User: The target is an ArsR family transcriptional regulator from TACK group archaea, possibly a single domain of it: MSNSFLENPENEIEVLMGDIVRVLGLLLGRLWLSELCSEVSAFRTSLGRPQDFSEKDLKNAIKRLEDLKIVSVEEGLRATFGAPEQDFLVGLNVAVPIIEFLSKDEDVKRYRLLLKGS

The starting binder is a nanobody: EVQLQASGGGLVQPGGSLRLSCAASGITVSDYGMSWYRQAPGKQREVVATILRKGGIFYQDSVEGRFTISRDMAKNTVYLQMNSLKPEDTAVYFCNAKTFGYGFADYWGQGTQVTVSS

Predicted starting complex, target first:
Amino acid sequence: MSNSFLENPENEIEVLMGDIVRVLGLLLGRLWLSELCSEVSAFRTSLGRPQDFSEKDLKNAIKRLEDLKIVSVEEGLRATFGAPEQDFLVGLNVAVPIIEFLSKDEDVKRYRLLLKGS
Amino acid sequence: EVQLQASGGGLVQPGGSLRLSCAASGITVSDYGMSWYRQAPGKQREVVATILRKGGIFYQDSVEGRFTISRDMAKNTVYLQMNSLKPEDTAVYFCNAKTFGYGFADYWGQGTQVTVSS
């Protein structure tokens, strides 16, 4: 049941949890929190879907994924044009069921094709 | 209710010193990464100093060696000791607290004015 949100989300937070997992899987498995909002928005837009979520919802989704041990969140300093700024690095925990799901996921397949321009 | 009360600003001559205080209520400062930011007229807000939850400390290049960030756990207060002040340090200084534990949080205090002028 812990991964059921990937196939059968029951609410908007669970849909967002699934989007986060897919985006992290596509983008090297780790992203800063400050980057993740725009990357999830881009993912949804590319698939012709609503970008209708708040930053609060995104953070709630990340927290649930962390509680499920699907992602890890670490504090750190993100490089900027100026001085480094405190941020949170969100990383996908490598697990066989998640990797297998992502390898077959239709949204991931579609997004990859769109990035190729085909 | 969370409050970050910044104080200790004022008018000082070049070469002088000031100590800024950020007294926190509604949170425990050791659970948060704490930062000082500043904003000069017509400029973007910039990070000056950060102390992470685990104790890592980072400074903007222009203040390193002159400014010191510290925490007093007993007083639940974060300090910025500002020595060898220059006219270019003139700005409104803001205290910031960020954490991901116990739900994500990003709190800002009201600013305190620092003016360095002969």

With each chain numbered sequentially, how does the nanobody sit?

Model: The structures and changes in binding all come from prediction, not measurement. CDR3 residues K98, F100 and F104 gather around target F88 on a strand, with the phenylalanines also reaching nearby helices. CDR2 lies along target E75, L77 and Q86. Framework residues V47 and Q60 rest on target A83, and V47 also meets target E85.

User: Each step mutates the parent, the best design so far. One pairs L52->F with A105->E. Binder L52 packs against target E75 and Q86, while A105 has no steady contact. Is predicted binding better, worse or tied?

Model: Far worse, with no reliable pose. The ring may crowd the target's strands, but the two mutations cannot be judged separately.

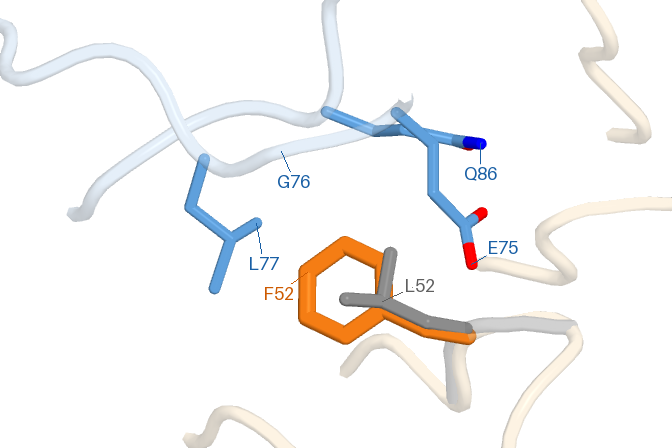
L52->F overlaid on the parent's pose near target E75, G76, L77 and Q86, with the old side chain gray, the new one orange and target residues blue. Dashes in these pictures mark polar contacts in a single prediction; the text goes by what most predictions agree on, which may be fewer bonds.

User: Binder G103 only grazes target K63. Does G103->E damage predicted binding?

Model: It doesn't; binding is about stable, and the parent stays. The glutamate finds no lasting partner, even with that lysine nearby.

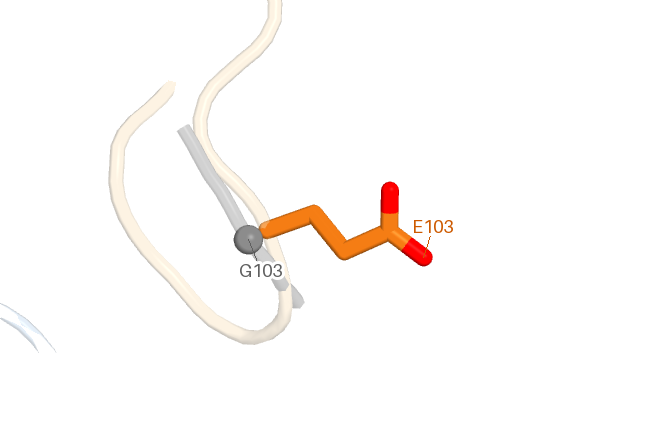
G103->E, with no target residue close enough to draw.

User: With G103->Y at that same glycine, is predicted binding increased, decreased or unchanged?

Model: Essentially unchanged, so glycine stays. The tyrosine makes no steady contact, though binder F100 now reaches target L33. Position 103 probably faces solvent, which would explain its tolerance of both charge and bulk.

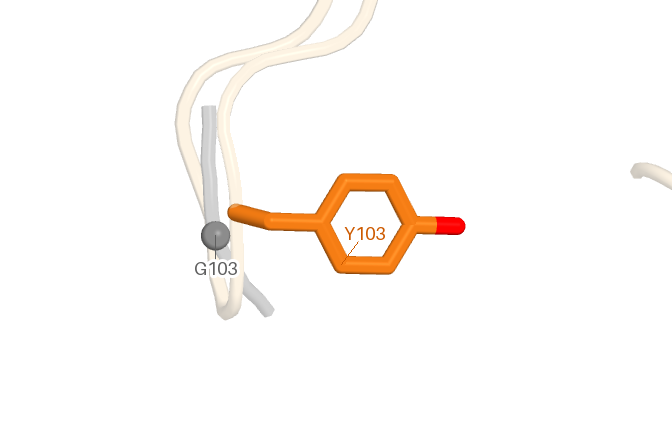
G103->Y, with no target residue in drawing range.

User: Binder T99 brushes target F88. How would you tag the prediction for T99->L?

Model: Worse, and the pose is uncertain. Such a light contact doesn't explain the loss; threonine may help shape CDR3.

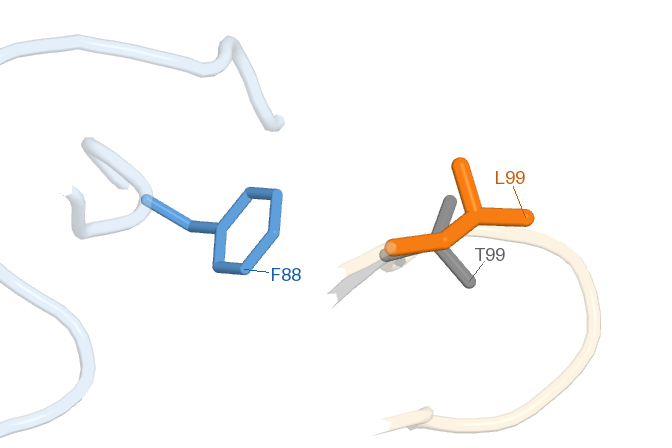
T99->L beside target F88.

User: Binder F100 packs against target I62, K63, V73 and F88. Is F100->V expected to hurt binding?

Model: Yes, severely, and no dependable pose emerges. Valine is hydrophobic too, but probably too short to fill this largely nonpolar patch between helix and strands.

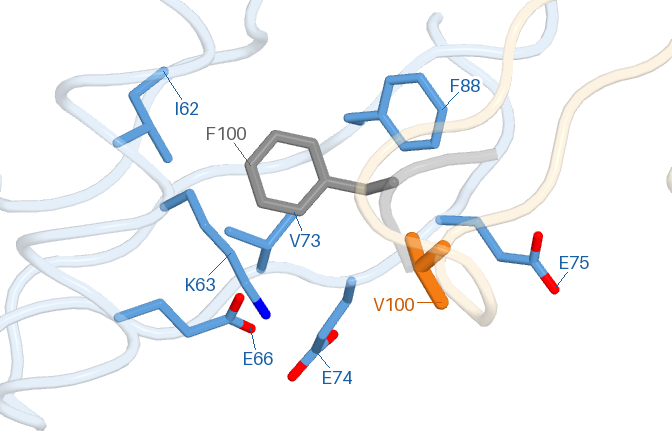
F100->V among target I62, K63, E66, V73, E75 and F88.

User: Binder G33, in CDR1, lightly touches target E75 and Q86. How do you classify predicted binding after G33->D?

Model: Sharply decreased, with the placement unresolved. There may be little room for a side chain, and an acid could also repel target E75.

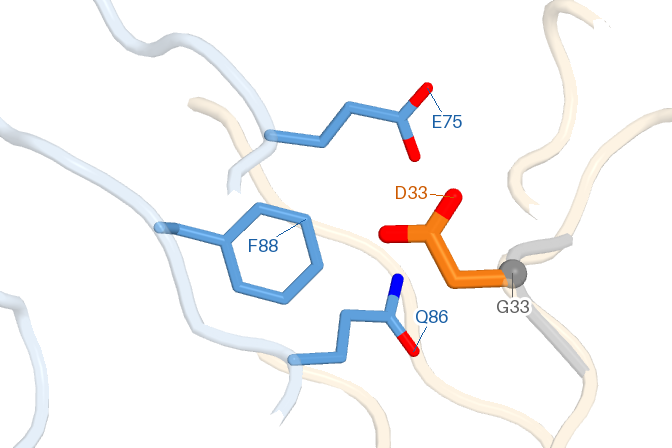
G33->D overlaid on the parent's pose near target E75, Q86 and F88.

User: Binder K98 lies against target Q86 and F88. Is K98->S predicted to be better, worse or a tie?

Model: Much worse, without a trustworthy pose. Lysine's long hydrocarbon stem can cover an aromatic ring, and serine probably leaves a gap.

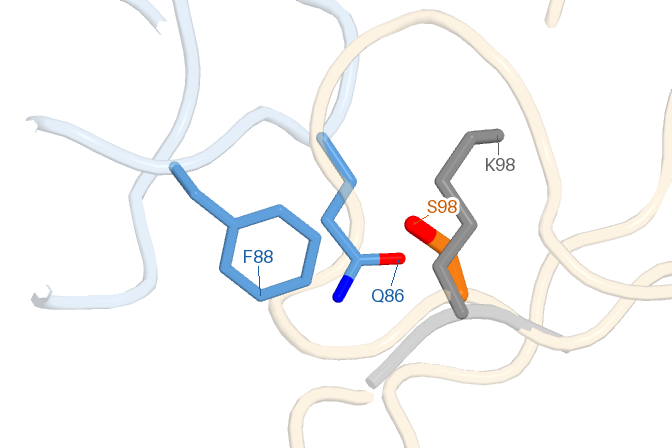
K98->S overlaid on the parent's pose by target Q86 and F88.

User: Binder R53 packs against target E75, forming a salt bridge and a backbone hydrogen bond with it. Does R53->K harm modelled binding?

Model: No, it holds about level, and the parent is kept. Only the backbone bond remains, which suggests that the salt bridge adds little.

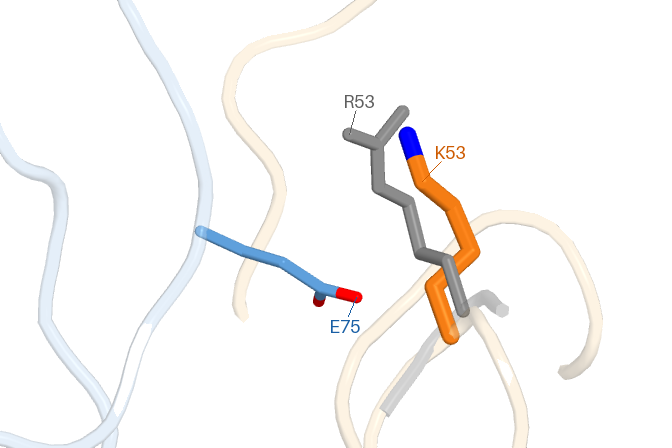
R53->K next to target E75.

User: Binder F104 rests on target L33, K59 and F88. Does F104->L raise or lower predicted binding, or neither?

Model: Neither to any clear degree, so F104 stays. Leucine merely skims target E55 and K59. Binder Q60 loses target A83, while binder F58 gains target P84 and binder F100 gains target K59. This resettling may offset the missing ring.

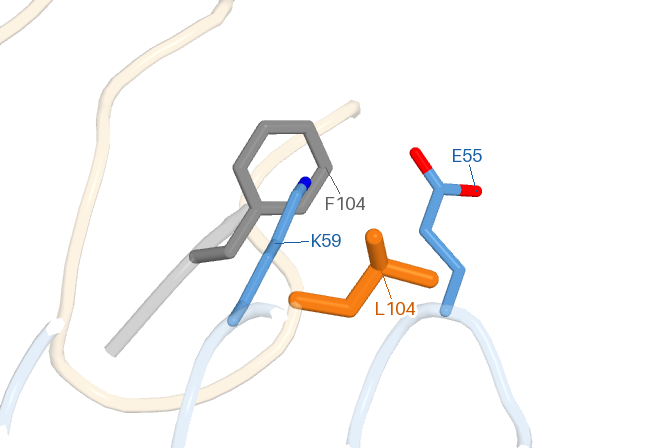
F104->L near target E55 and K59, with the parent overlaid on the new pose.

User: Take K54->H with F58->W. Binder K54 makes a backbone hydrogen bond to target E75, and F58 sits on target L77. Which tag does the prediction get?

Model: Worse, by a wide margin, with no convincing pose. Tryptophan may be too bulky, or histidine may disturb CDR2; this step cannot say which.

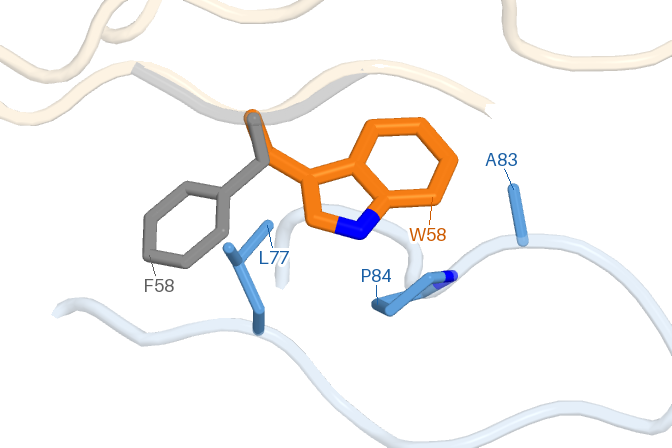
F58->W overlaid on the parent's pose near target L77, A83 and P84.

User: Does L52->S, replacing the leucine against target E75 and Q86, damage predicted binding?

Model: It does; binding suffers and the pose is in doubt. Serine probably gives up the nonpolar cover that leucine offers the stems of those side chains.

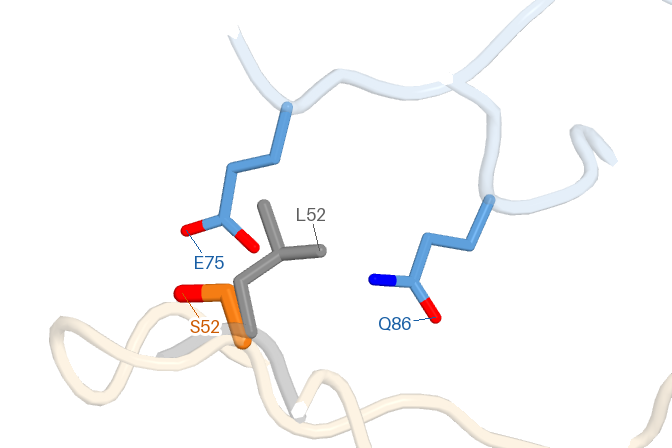
L52->S overlaid on the parent's pose by target E75 and Q86.

User: R53->T replaces the arginine that bridges to target E75. Is predicted binding increased, decreased or unchanged?

Model: Increased, and this becomes the parent. T53 keeps the packing and backbone bond with target E75 and trades the salt bridge for a hydrogen bond, while binder K54 loses its backbone bond there. A short, rigid hydroxyl side chain may hold the glutamate more precisely than flexible arginine or lysine.

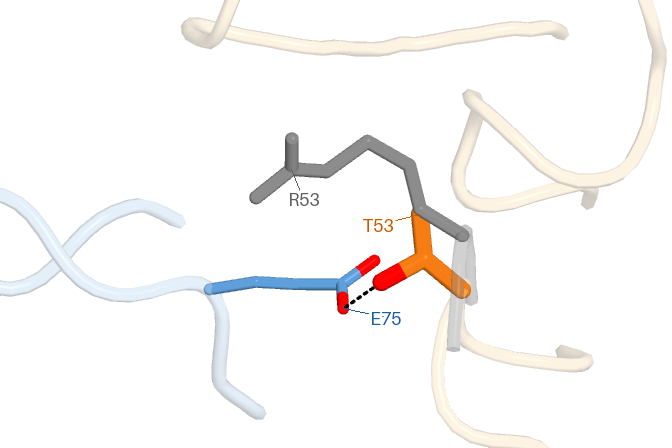
R53->T beside target E75.

User: From that parent, T53->N swaps the threonine bonded to target E75. Is the prediction better, worse or a tie?

Model: Far worse, with no settled pose. Asparagine can donate hydrogen bonds too, so its geometry or backbone preference may be the problem. Since arginine and lysine are tolerated, size alone is an unlikely cause.

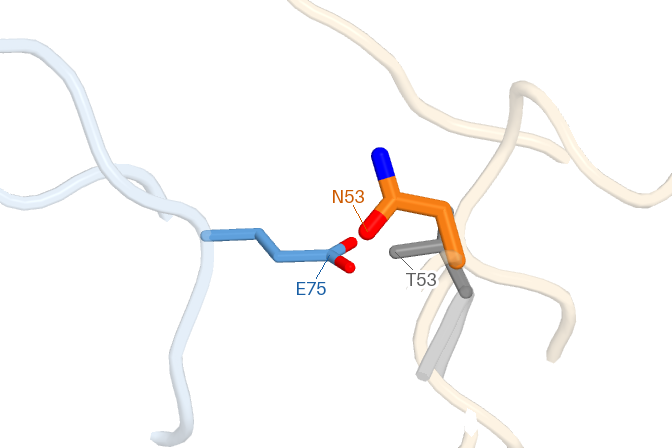
T53->N near target E75.

User: Binder L52 now packs against target L77 as well as E75 and Q86. Is L52->E predicted to impair binding?

Model: Yes, heavily, and the variant cannot be placed reliably. It would put an acid beside target E75 and remove nonpolar packing. Together with the serine result, this points to a hydrophobic position.

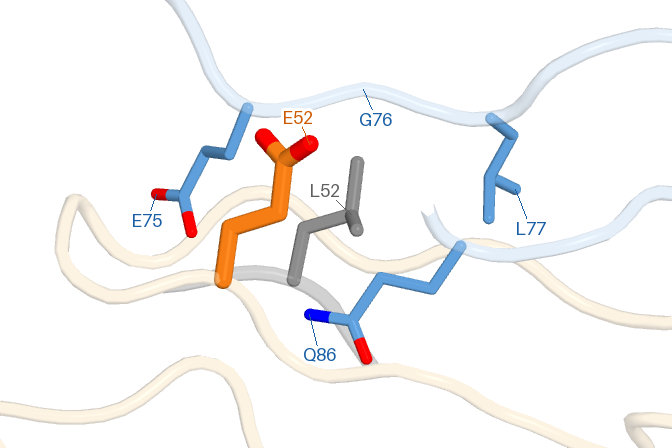
L52->E near target E75, G76, L77 and Q86.

User: Which way, if any, does predicted binding move with G33->S, at the glycine just touching target E75 and Q86?

Model: Steeply down, again without a credible pose. Serine is small and neutral, so charge alone is unlikely to explain the aspartate result. The site probably needs glycine's tiny size or backbone freedom.

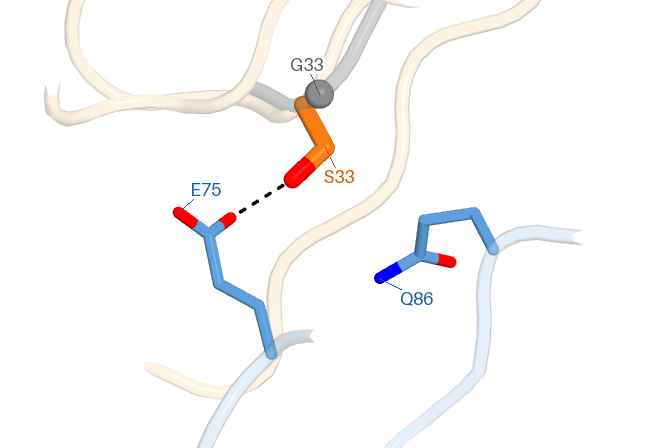
G33->S beside target E75 and Q86.

User: F104->Y adds a hydroxyl to the ring on target L33, K59 and F88. What is the predicted tag?

Model: Better, so it joins T53 in the parent. Y104 keeps those partners, and binder F100 gains target L33. The rings may seat more snugly, but no hydrogen bond from the hydroxyl to the target appears to explain the gain.

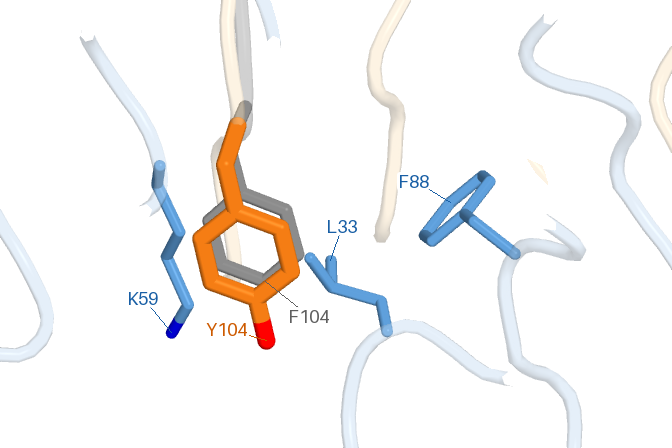
F104->Y against target L33, K59 and F88.

User: Consider F58->V with G101->R. Binder F58 packs against target L77, and G101 grazes target K63. Do they damage predicted binding?

Model: They don't; binding improves, and both are kept. V58 touches target P84 as well as L77, while R101 still only grazes target K63. Compact valine may nestle better between leucine and proline, but neither mutation can take the credit alone.

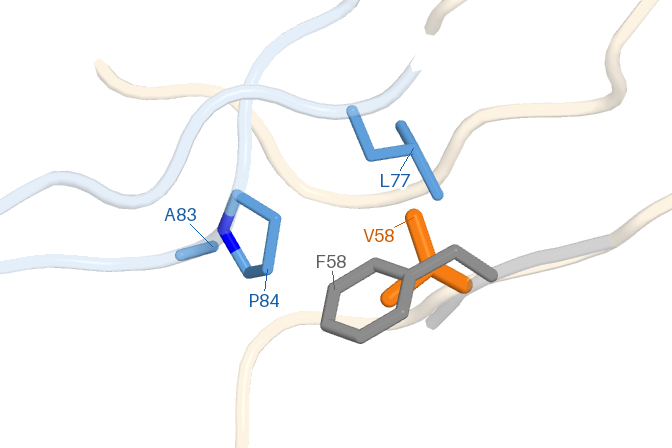
F58->V near target L77, A83 and P84.

User: Which design is best overall?

Model: The one carrying R53->T, F58->V, G101->R and F104->Y: EVQLQASGGGLVQPGGSLRLSCAASGITVSDYGMSWYRQAPGKQREVVATILTKGGIVYQDSVEGRFTISRDMAKNTVYLQMNSLKPEDTAVYFCNAKTFRYGYADYWGQGTQVTVSS

It is predicted to bind far better than the start, with moderate confidence in the modelled interface.

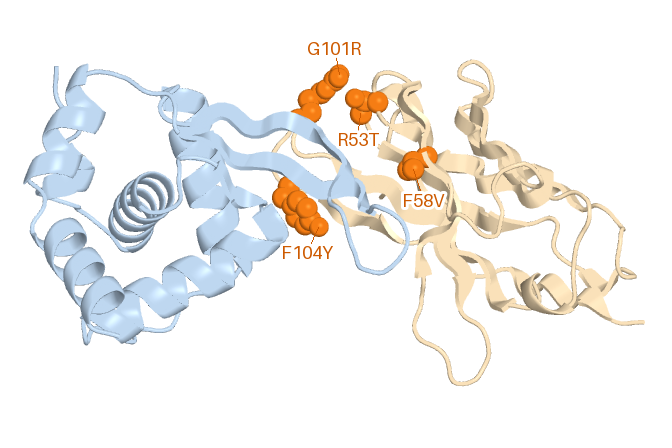
The final complex, with the target pale blue, the binder pale orange and the changed side chains as orange spheres.

User: What does this target want from a binder?

Model: The predictions favor a cluster of CDR3 side chains around target F88. Binder F100 supplies a large ring that spans target L33, I62, K63, E66, V73 and F88. Tyrosine is preferred at binder 104, and the long K98 covers target F88 while making a backbone hydrogen bond with target Q86.

In CDR2, they favor hydrophobic leucine at 52 and threonine at 53, hydrogen-bonded to target E75 with no salt bridge needed. Binder V58 suits target L77 and P84, though it is seen only alongside R101. Framework V47 and Q60 rest on target A83 but are untested.

On the binder, the predictions argue against shortening K98 or F100, serine or glutamate at 52, asparagine at 53, leucine at 99, and replacing G33. Position 103 tolerates charge or bulk but gains nothing from either.